Tuning a nanobody against a bacterial PilZ domain

The surface this nanobody covers is a run of beta strands and neighbouring loops on a bacterial PilZ domain-containing protein, where methionine and aromatic side chains lie among charged ones.

Target sequence: MTSPKEGKPRIGIVNIERRKYPRFSIDLPIEYHRVQSTVIHTGRALNASEGGLLIYLPEKMEMGQQLSLRLFFHSGSSMNTIEMTGEVMWIDIHLDMNWGDYRTGLKLIDISPEDLERLKDFLLSLTN

Starting nanobody: DVQLVESGGGLVQPGGSLRLSCAASGDDFSDYIFGWYRQAPGKQRELVATILSDGSTYYADSVKGRFTISRDNAKNTVYLQMNSLRPEDTAVYYCNAWNEEKWSADGDYWGQGTLVTVSS

This is the structural model for those sequences.
Amino acid sequence: MTSPKEGKPRIGIVNIERRKYPRFSIDLPIEYHRVQSTVIHTGRALNASEGGLLIYLPEKMEMGQQLSLRLFFHSGSSMNTIEMTGEVMWIDIHLDMNWGDYRTGLKLIDISPEDLERLKDFLLSLTN
Amino acid sequence: DVQLVESGGGLVQPGGSLRLSCAASGDDFSDYIFGWYRQAPGKQRELVATILSDGSTYYADSVKGRFTISRDNAKNTVYLQMNSLRPEDTAVYYCNAWNEEKWSADGDYWGQGTLVTVSS
């Protein structure tokens, strides 16, 4: 089994993890800005769950920074957006990837009920 | 459903050490991610350390090398070992718990805080 290596976006030393809720590999563009700023930047979301995102950014954030995010995905012929606020809980340098230098873990701290349902539906559609 | 109680704060001289504890009650301690936050008078609360459910640790730049977060799943307790304390570390320290895999209408959980004063 490629075991333990397929449960996370990492290849290498097996890390045994127990997860009660699904986490999904994705590759979706995001727009984000620091909540205190109006300057919009772009990044990528590469892992998602109901409570958090794993994003890759070209810049290092500070622990605890709140970000306003827009996640884009297609459903049929329509482009959809999900808007949320996340807080940076951890930052890691990931130099051997093509997605950016700073792997950043976000806690989801605000999302409308409508967008939460869209997120859940989108994630569920990936379980096939 | 999680209650968090911090302890271990107090008065210490610059260069000294303290260990804060966060006792958690409730189910599923091992599934939670914990953070230590601090809030100095007149300032916004800031995250200083995070420990993931798998034990991985992360620190704000201002405390790297001086603070160590750890967890003991058998005792349902999270610790913050603070060494080489400076006056700017003076704050109320709060423990926080959340489950990154599941959104909750209640959000995350917070303790009441414990005061750390670093003063000559």
């Amino acid at each position: 089994m490629t075991s333990p290596k397929e449960g996370k976006p990492r290849i290498g030393i097996v890390n045994i993890e127990r997860r009660k809720y699904p986490r999904f590999s994705i590759d979706l563009p995001i727009e984000y800005h620091r909540v205190q700023s109006t300057v919009i930047h772009t990044g990528r979301a590469l892992n998602a769950s109901e409570g958090g995102l794993l994003i890759y950014l070209p810049e290092k954030m500070e622990m605890g920074q709140q970000l306003s995010l827009r996640l884009f995905f297609h459903s049929g012929s329509s482009m959809n957006t999900i808007e949320m606020t996340g807080e940076v809980m951890w930052i890691d340098i990931h130099l051997d990837m093509n997605w950016g230098d700073y792997r950043t873990g976000l806690k989801l701290i605000d999302i409308s009920p409508e967008d939460l349902e869209r997120l859940k539906d989108f994630l569920l559609s990936l379980t096939n | 459903d999680v209650q968090l109680v911090e302890s271990g704060g107090g008065l210490v001289q610059p260069g000294g050490s303290l260990r804060l504890s966060c006792a958690a009650s409730g189910d599923d301690f091992s599934d939670y991610i914990f953070g230590w936050y601090r809030q100095a008078p007149g300032k916004q609360r800031e995250l200083v350390a995070t420990i993931l459910s798998d034990g991985s640790t992360y620190y704000a730049d201002s405390v790297k090398g001086r603070f160590t977060i750890s967890r003991d799943n058998a005792k349902n307790t999270v610790y913050l070992q603070m060494n080489s304390l400076r006056p700017e570390d003076t704050a109320v320290y709060y423990c926080n718990a959340w489950n990154e895999e599941k959104w909750s209408a209640d959000g995350d959980y917070w303790g009441q805080g414990t005061l750390v004063t670093v003063s000559s």

Numbering is sequential along each chain, not by an antibody scheme, and every mutation is in the binder. All structures and binding changes here are computed, not measured. Each mutant is built on the running best, initially the starting nanobody, and compared with it.

Suppose E100P replaces the CDR3 glutamate that forms a salt bridge with target R23 and backbone hydrogen bonds with target S49, G51 and G52. Is the result predicted to be a poorer binder? No, a better one, and it becomes the running best. The binder repositions, its E101 loses a salt bridge to target R19, and the proline only grazes target S49, E50 and G51. These contacts do not explain the gain, though proline may stiffen the loop in a useful shape.

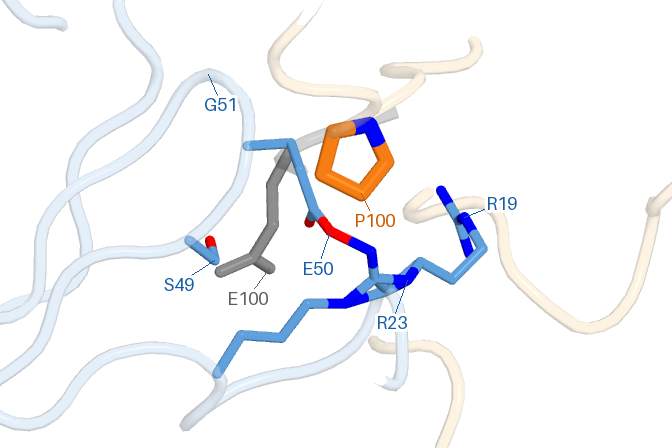
E100P near target R23, S49, E50 and G51, with the old side chain gray, the new one orange and target residues blue. Here and below, any dashes link polar atoms that lie close in one sampled model; the discussion ignores those that don't recur across predictions.

The binder's W98, also in CDR3, lies against target G51, M89, L106 and K107 and hydrogen bonds to the G51 backbone. How does predicted binding shift, if at all, with W98Q? It falls sharply, and the model finds no reliable placement for the binder. Glutamine can hydrogen bond, but probably cannot replace the broad ring on this largely nonpolar patch.

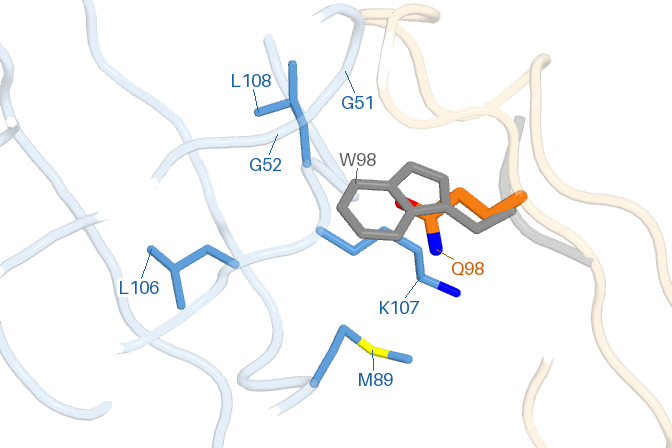
W98Q laid onto the earlier design's pose, near target G51, M89, L106 and K107.

Does W98P, which puts proline in place of that same tryptophan, compromise predicted binding? Yes, severely, and again the complex is uncertain. With a polar and a small nonpolar replacement both faring badly, the tryptophan's size and shape seem to matter.

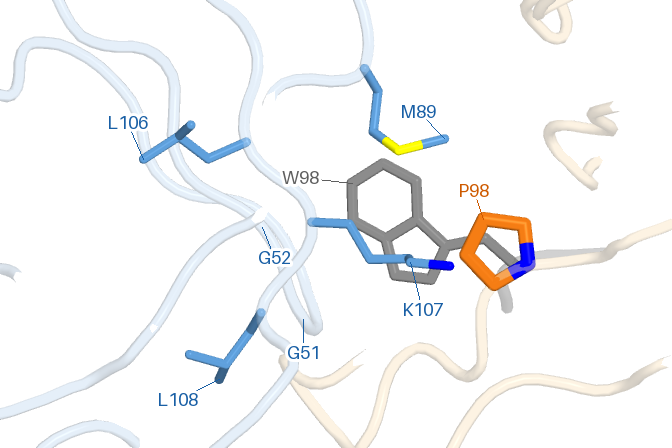
W98P laid onto the earlier design's pose, near target G51, M89, L106 and K107.

D108G removes a CDR3 aspartate paired with target K107. Does it help or harm predicted binding? Neither, really, so the aspartate stays. Glycine makes no lasting contact, but the binder settles differently: its D31 pairs with target K20, and its W103 meets target S49 and the E50 backbone. These additions may offset the lost salt bridge.

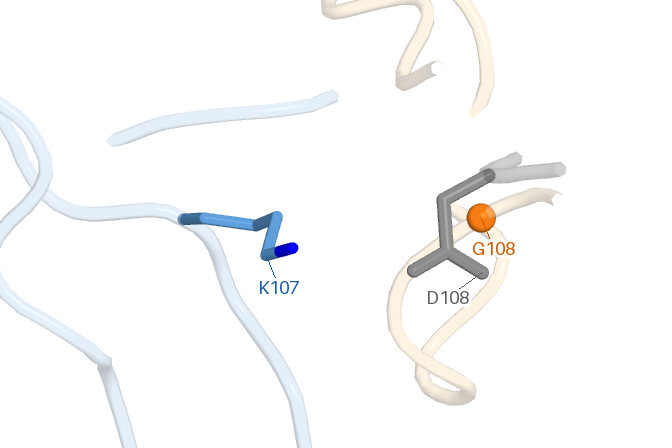
D108G beside target K107.

In CDR2, the binder's Y58 rests on target M63, W90 and I91. Is Y58L modelled as tighter or looser than the running best? Much looser. Leucine keeps M63 and W90 but no longer reaches I91, which suggests that this spot needs the reach and flat face of an aromatic ring.

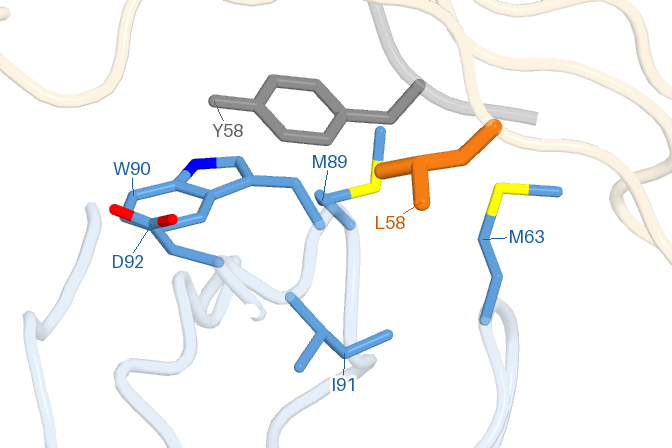
Y58L among target M63, M89, W90, I91 and D92.

E101V changes a CDR3 glutamate that, in the running best, only brushes target E50. Is it likely to gain or lose affinity? Neither; predicted affinity holds, and the mutation is not kept. Valine just skims target P22, so one marginal contact replaces another.

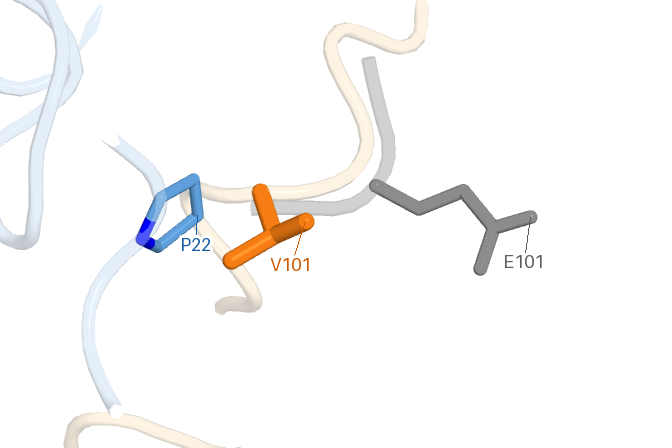
E101V near target P22, with the old binder laid onto the new pose.

Suppose S53E lengthens a CDR2 serine that has no consistent contact with the target. Does the model expect a poorer binder? No, a better one, and S53E joins E100P in the running best. The glutamate forms a salt bridge with target R23, plausibly helping by bringing negative charge to a loop rich in arginine and lysine.

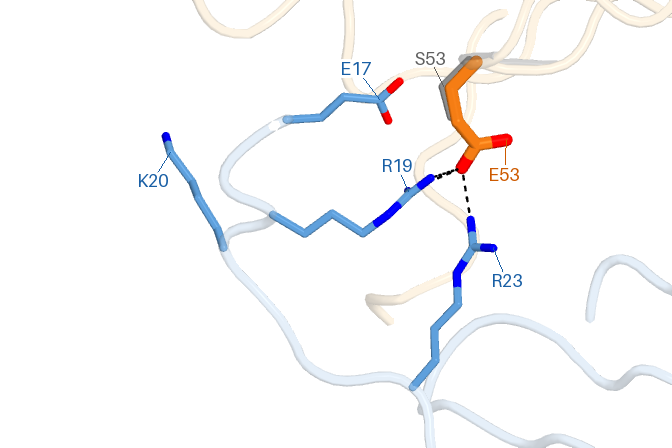
S53E near target E17, R19, K20 and R23.

Next door, the binder's L52 leans on target W90. Which way does L52M move predicted binding, if at all? Downward. Methionine still meets W90, but binder Y58 loses its hydrogen bond and packing with target D92. The longer, more flexible chain may disturb how CDR2 sits.

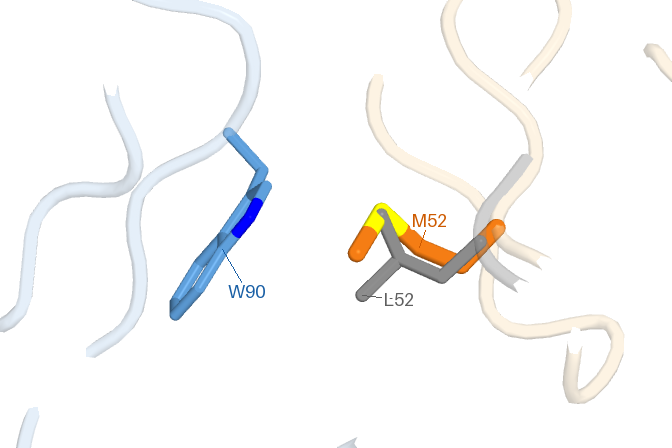
L52M against target W90.

In the current running best, the binder's E101 lies along target R23 and forms a salt bridge with it. Does shortening it with E101D compromise predicted binding? No, the two are about level, and the glutamate stays for now. Aspartate pairs with target R19 and R23 and touches target Y21, so the preserved charge apparently serves equally well.

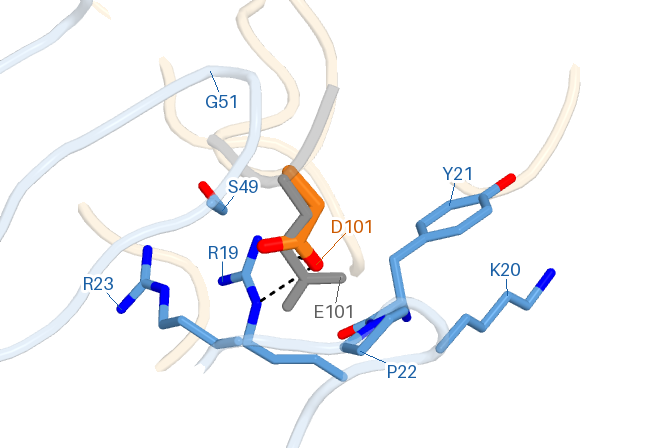
E101D near target R19, Y21 and R23.

W103S removes a large CDR3 ring that contacts target E50, L108, I109, I111 and L116. Does that help or harm in the model? Neither, and it is not adopted here. Serine retains only L116, while binder W98 gains contact with target G51 and L106 and a hydrogen bond to the G51 backbone. Better seating of W98 may make up for the missing ring.

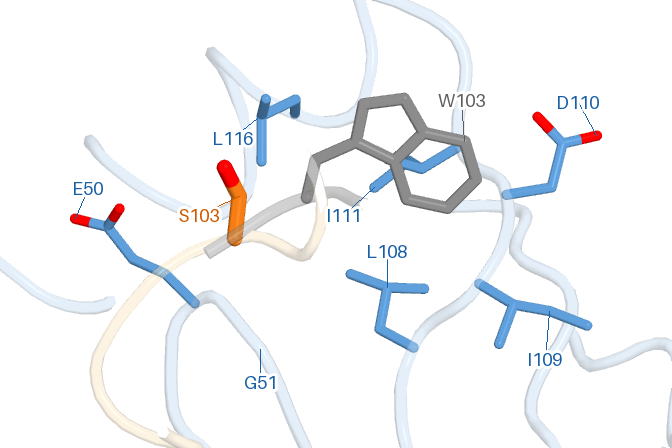
W103S near target E50, L108, I109, I111 and L116.

At the base of CDR3, the binder's N96 hydrogen bonds to target K107. Is N96I predicted to be tighter or looser? Far looser. Isoleucine hardly reaches the lysine, and binder Y58 loses its hydrogen bond to target D92. A nonpolar side chain cannot accept the lysine's hydrogen bond, which probably accounts for part of the drop.

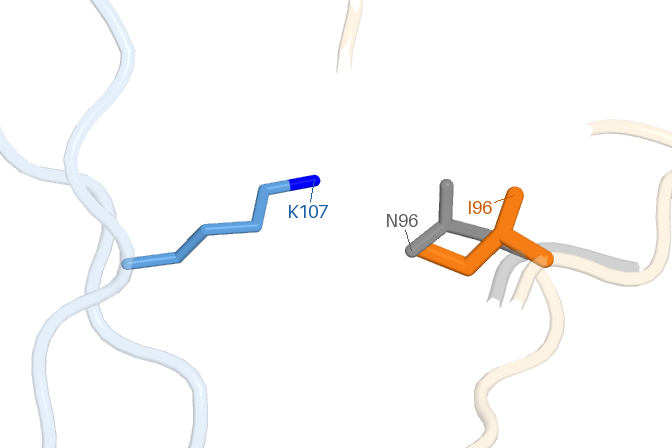
N96I beside target K107.

E101D/W103S/S104P alters the binder glutamate paired with target R23, the tryptophan on the patch around target L108 and I111, and a CDR3 serine with no regular contact. Is a gain or a loss of affinity expected? A gain, and all three mutations enter the running best. D101 keeps the R23 salt bridge, S103 touches target L116, and P104 takes over L108 and I111. Binder W98 adds contact with target L106, and both it and binder K102 hydrogen bond to the target's G51 backbone. The first two mutations were neutral alone, which hints at the proline, but S104P is never tested separately and the gain belongs to the set.

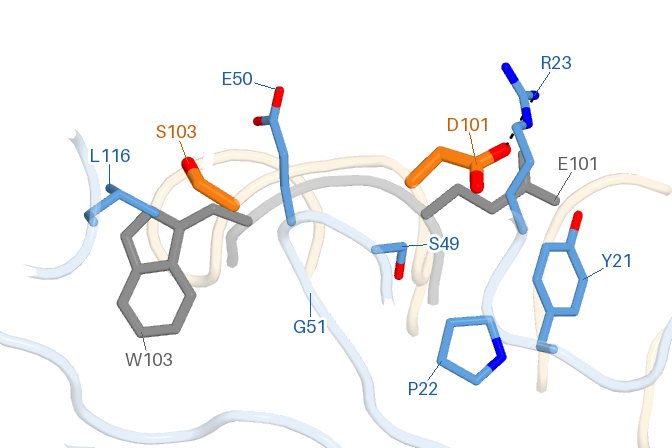
E101D and W103S near target Y21, R23, E50, G51 and L116.

Suppose S103P now replaces the binder serine that touches target L116. Is predicted binding poorer? No, about as good as before, and serine stays. Proline keeps L116 and adds target E50. With tryptophan, serine and proline comparing evenly, this position appears tolerant.

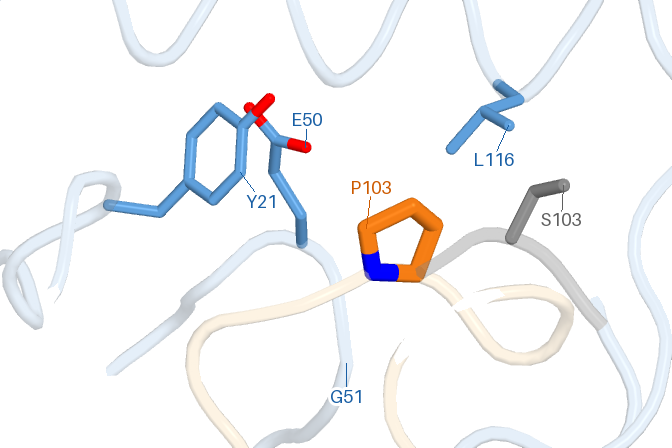
S103P near target Y21, E50, G51 and L116.

I33A/L52A/K102R changes a CDR1 isoleucine against target Y21, the CDR2 leucine against target W90, and the CDR3 lysine whose backbone bonds to target G51. Where does predicted binding go? Steeply down. Neither alanine holds a contact, while the arginine touches and hydrogen bonds to Y21. The binder moves: its T50 gains target M63, but its Y58 leaves target I91 and D92, and its W98 loses the G51 hydrogen bond. Lost nonpolar packing is a plausible cause, though no single mutation can be blamed.

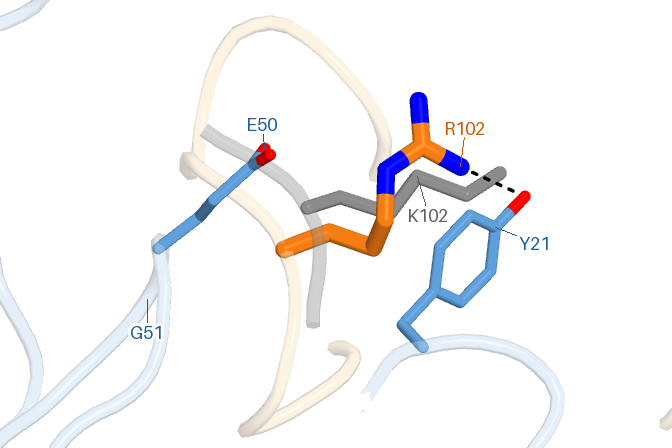
K102R near target Y21, E50 and G51.

Y59V/D101W/K102H replaces a CDR2 tyrosine that grazes target M63, the aspartate paired with target R23, and that same backbone-bonded lysine. Does it compromise predicted binding? Yes, it does. Valine still grazes M63, tryptophan covers target Y21, P22 and R23 without a salt bridge, and histidine makes only faint contacts. Binder W98 loses target L106 and its bond to G51. These losses may outweigh a new salt bridge from binder D61 to target K60, but the mutations' separate effects are unknown.

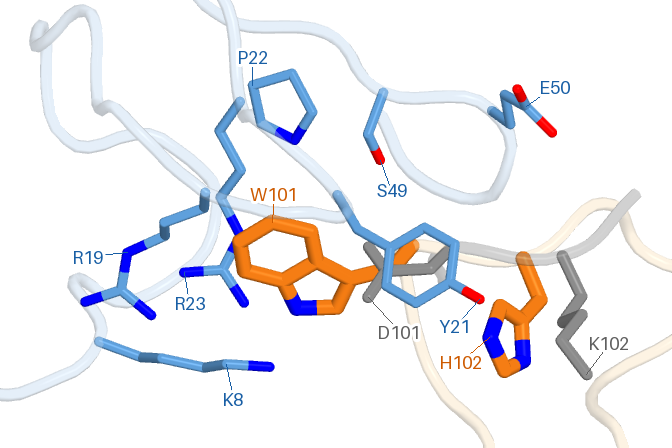
D101W and K102H near target Y21, P22, R23 and E50.

L52V shortens the binder leucine resting on target W90. Does it help or harm predicted binding? Neither, so leucine stays. Valine keeps W90 and adds target K20, while binder E53 meets target R18 and R19 and hydrogen bonds to the K20 backbone. A compact, branched side chain seems sufficient here.

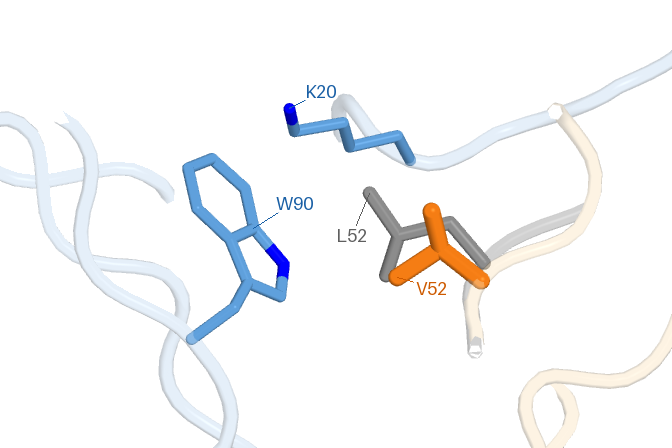
L52V beside target K20 and W90.

The best design overall carries S53E/E100P/E101D/W103S/S104P. It is predicted to bind far better than the starting nanobody, with a confidently modelled interface.

Final nanobody: DVQLVESGGGLVQPGGSLRLSCAASGDDFSDYIFGWYRQAPGKQRELVATILEDGSTYYADSVKGRFTISRDNAKNTVYLQMNSLRPEDTAVYYCNAWNPDKSPADGDYWGQGTLVTVSS

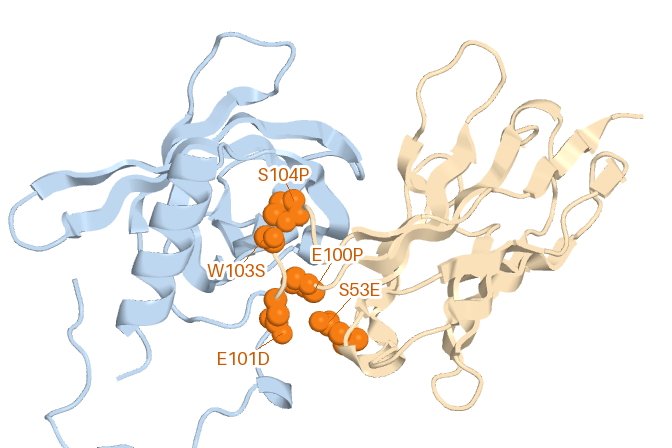
The final complex, with the target pale blue, the binder pale orange and the side chains that differ from the start as orange spheres.

The predictions favor three binder anchors: tryptophan at 98 over target G51, M89, L106 and K107, tyrosine at 58 across target M63, W90, I91 and D92, and a hydrogen-bonding asparagine at 96 for target K107. Leucine or valine at binder position 52 suits target W90. Framework Y37 and L47 and CDR2 T50 also contact the target around E87 and M89, but are untested.

Around these anchors, the predictions favor proline at binder position 100 and, together with D101 and S103, proline at 104 against target L108 and I111. Glutamate at binder position 53 is favored near the target's basic loop, although in the final model the salt bridges to target K20 and R23 come from binder D54 and D101. Binder positions 101, 103 and 108 tolerate some single changes. The predictions argue against shrinking the aromatic anchors, making position 96 nonpolar, putting methionine at 52, or stripping the nonpolar side chains from 33 and 52 alongside K102R.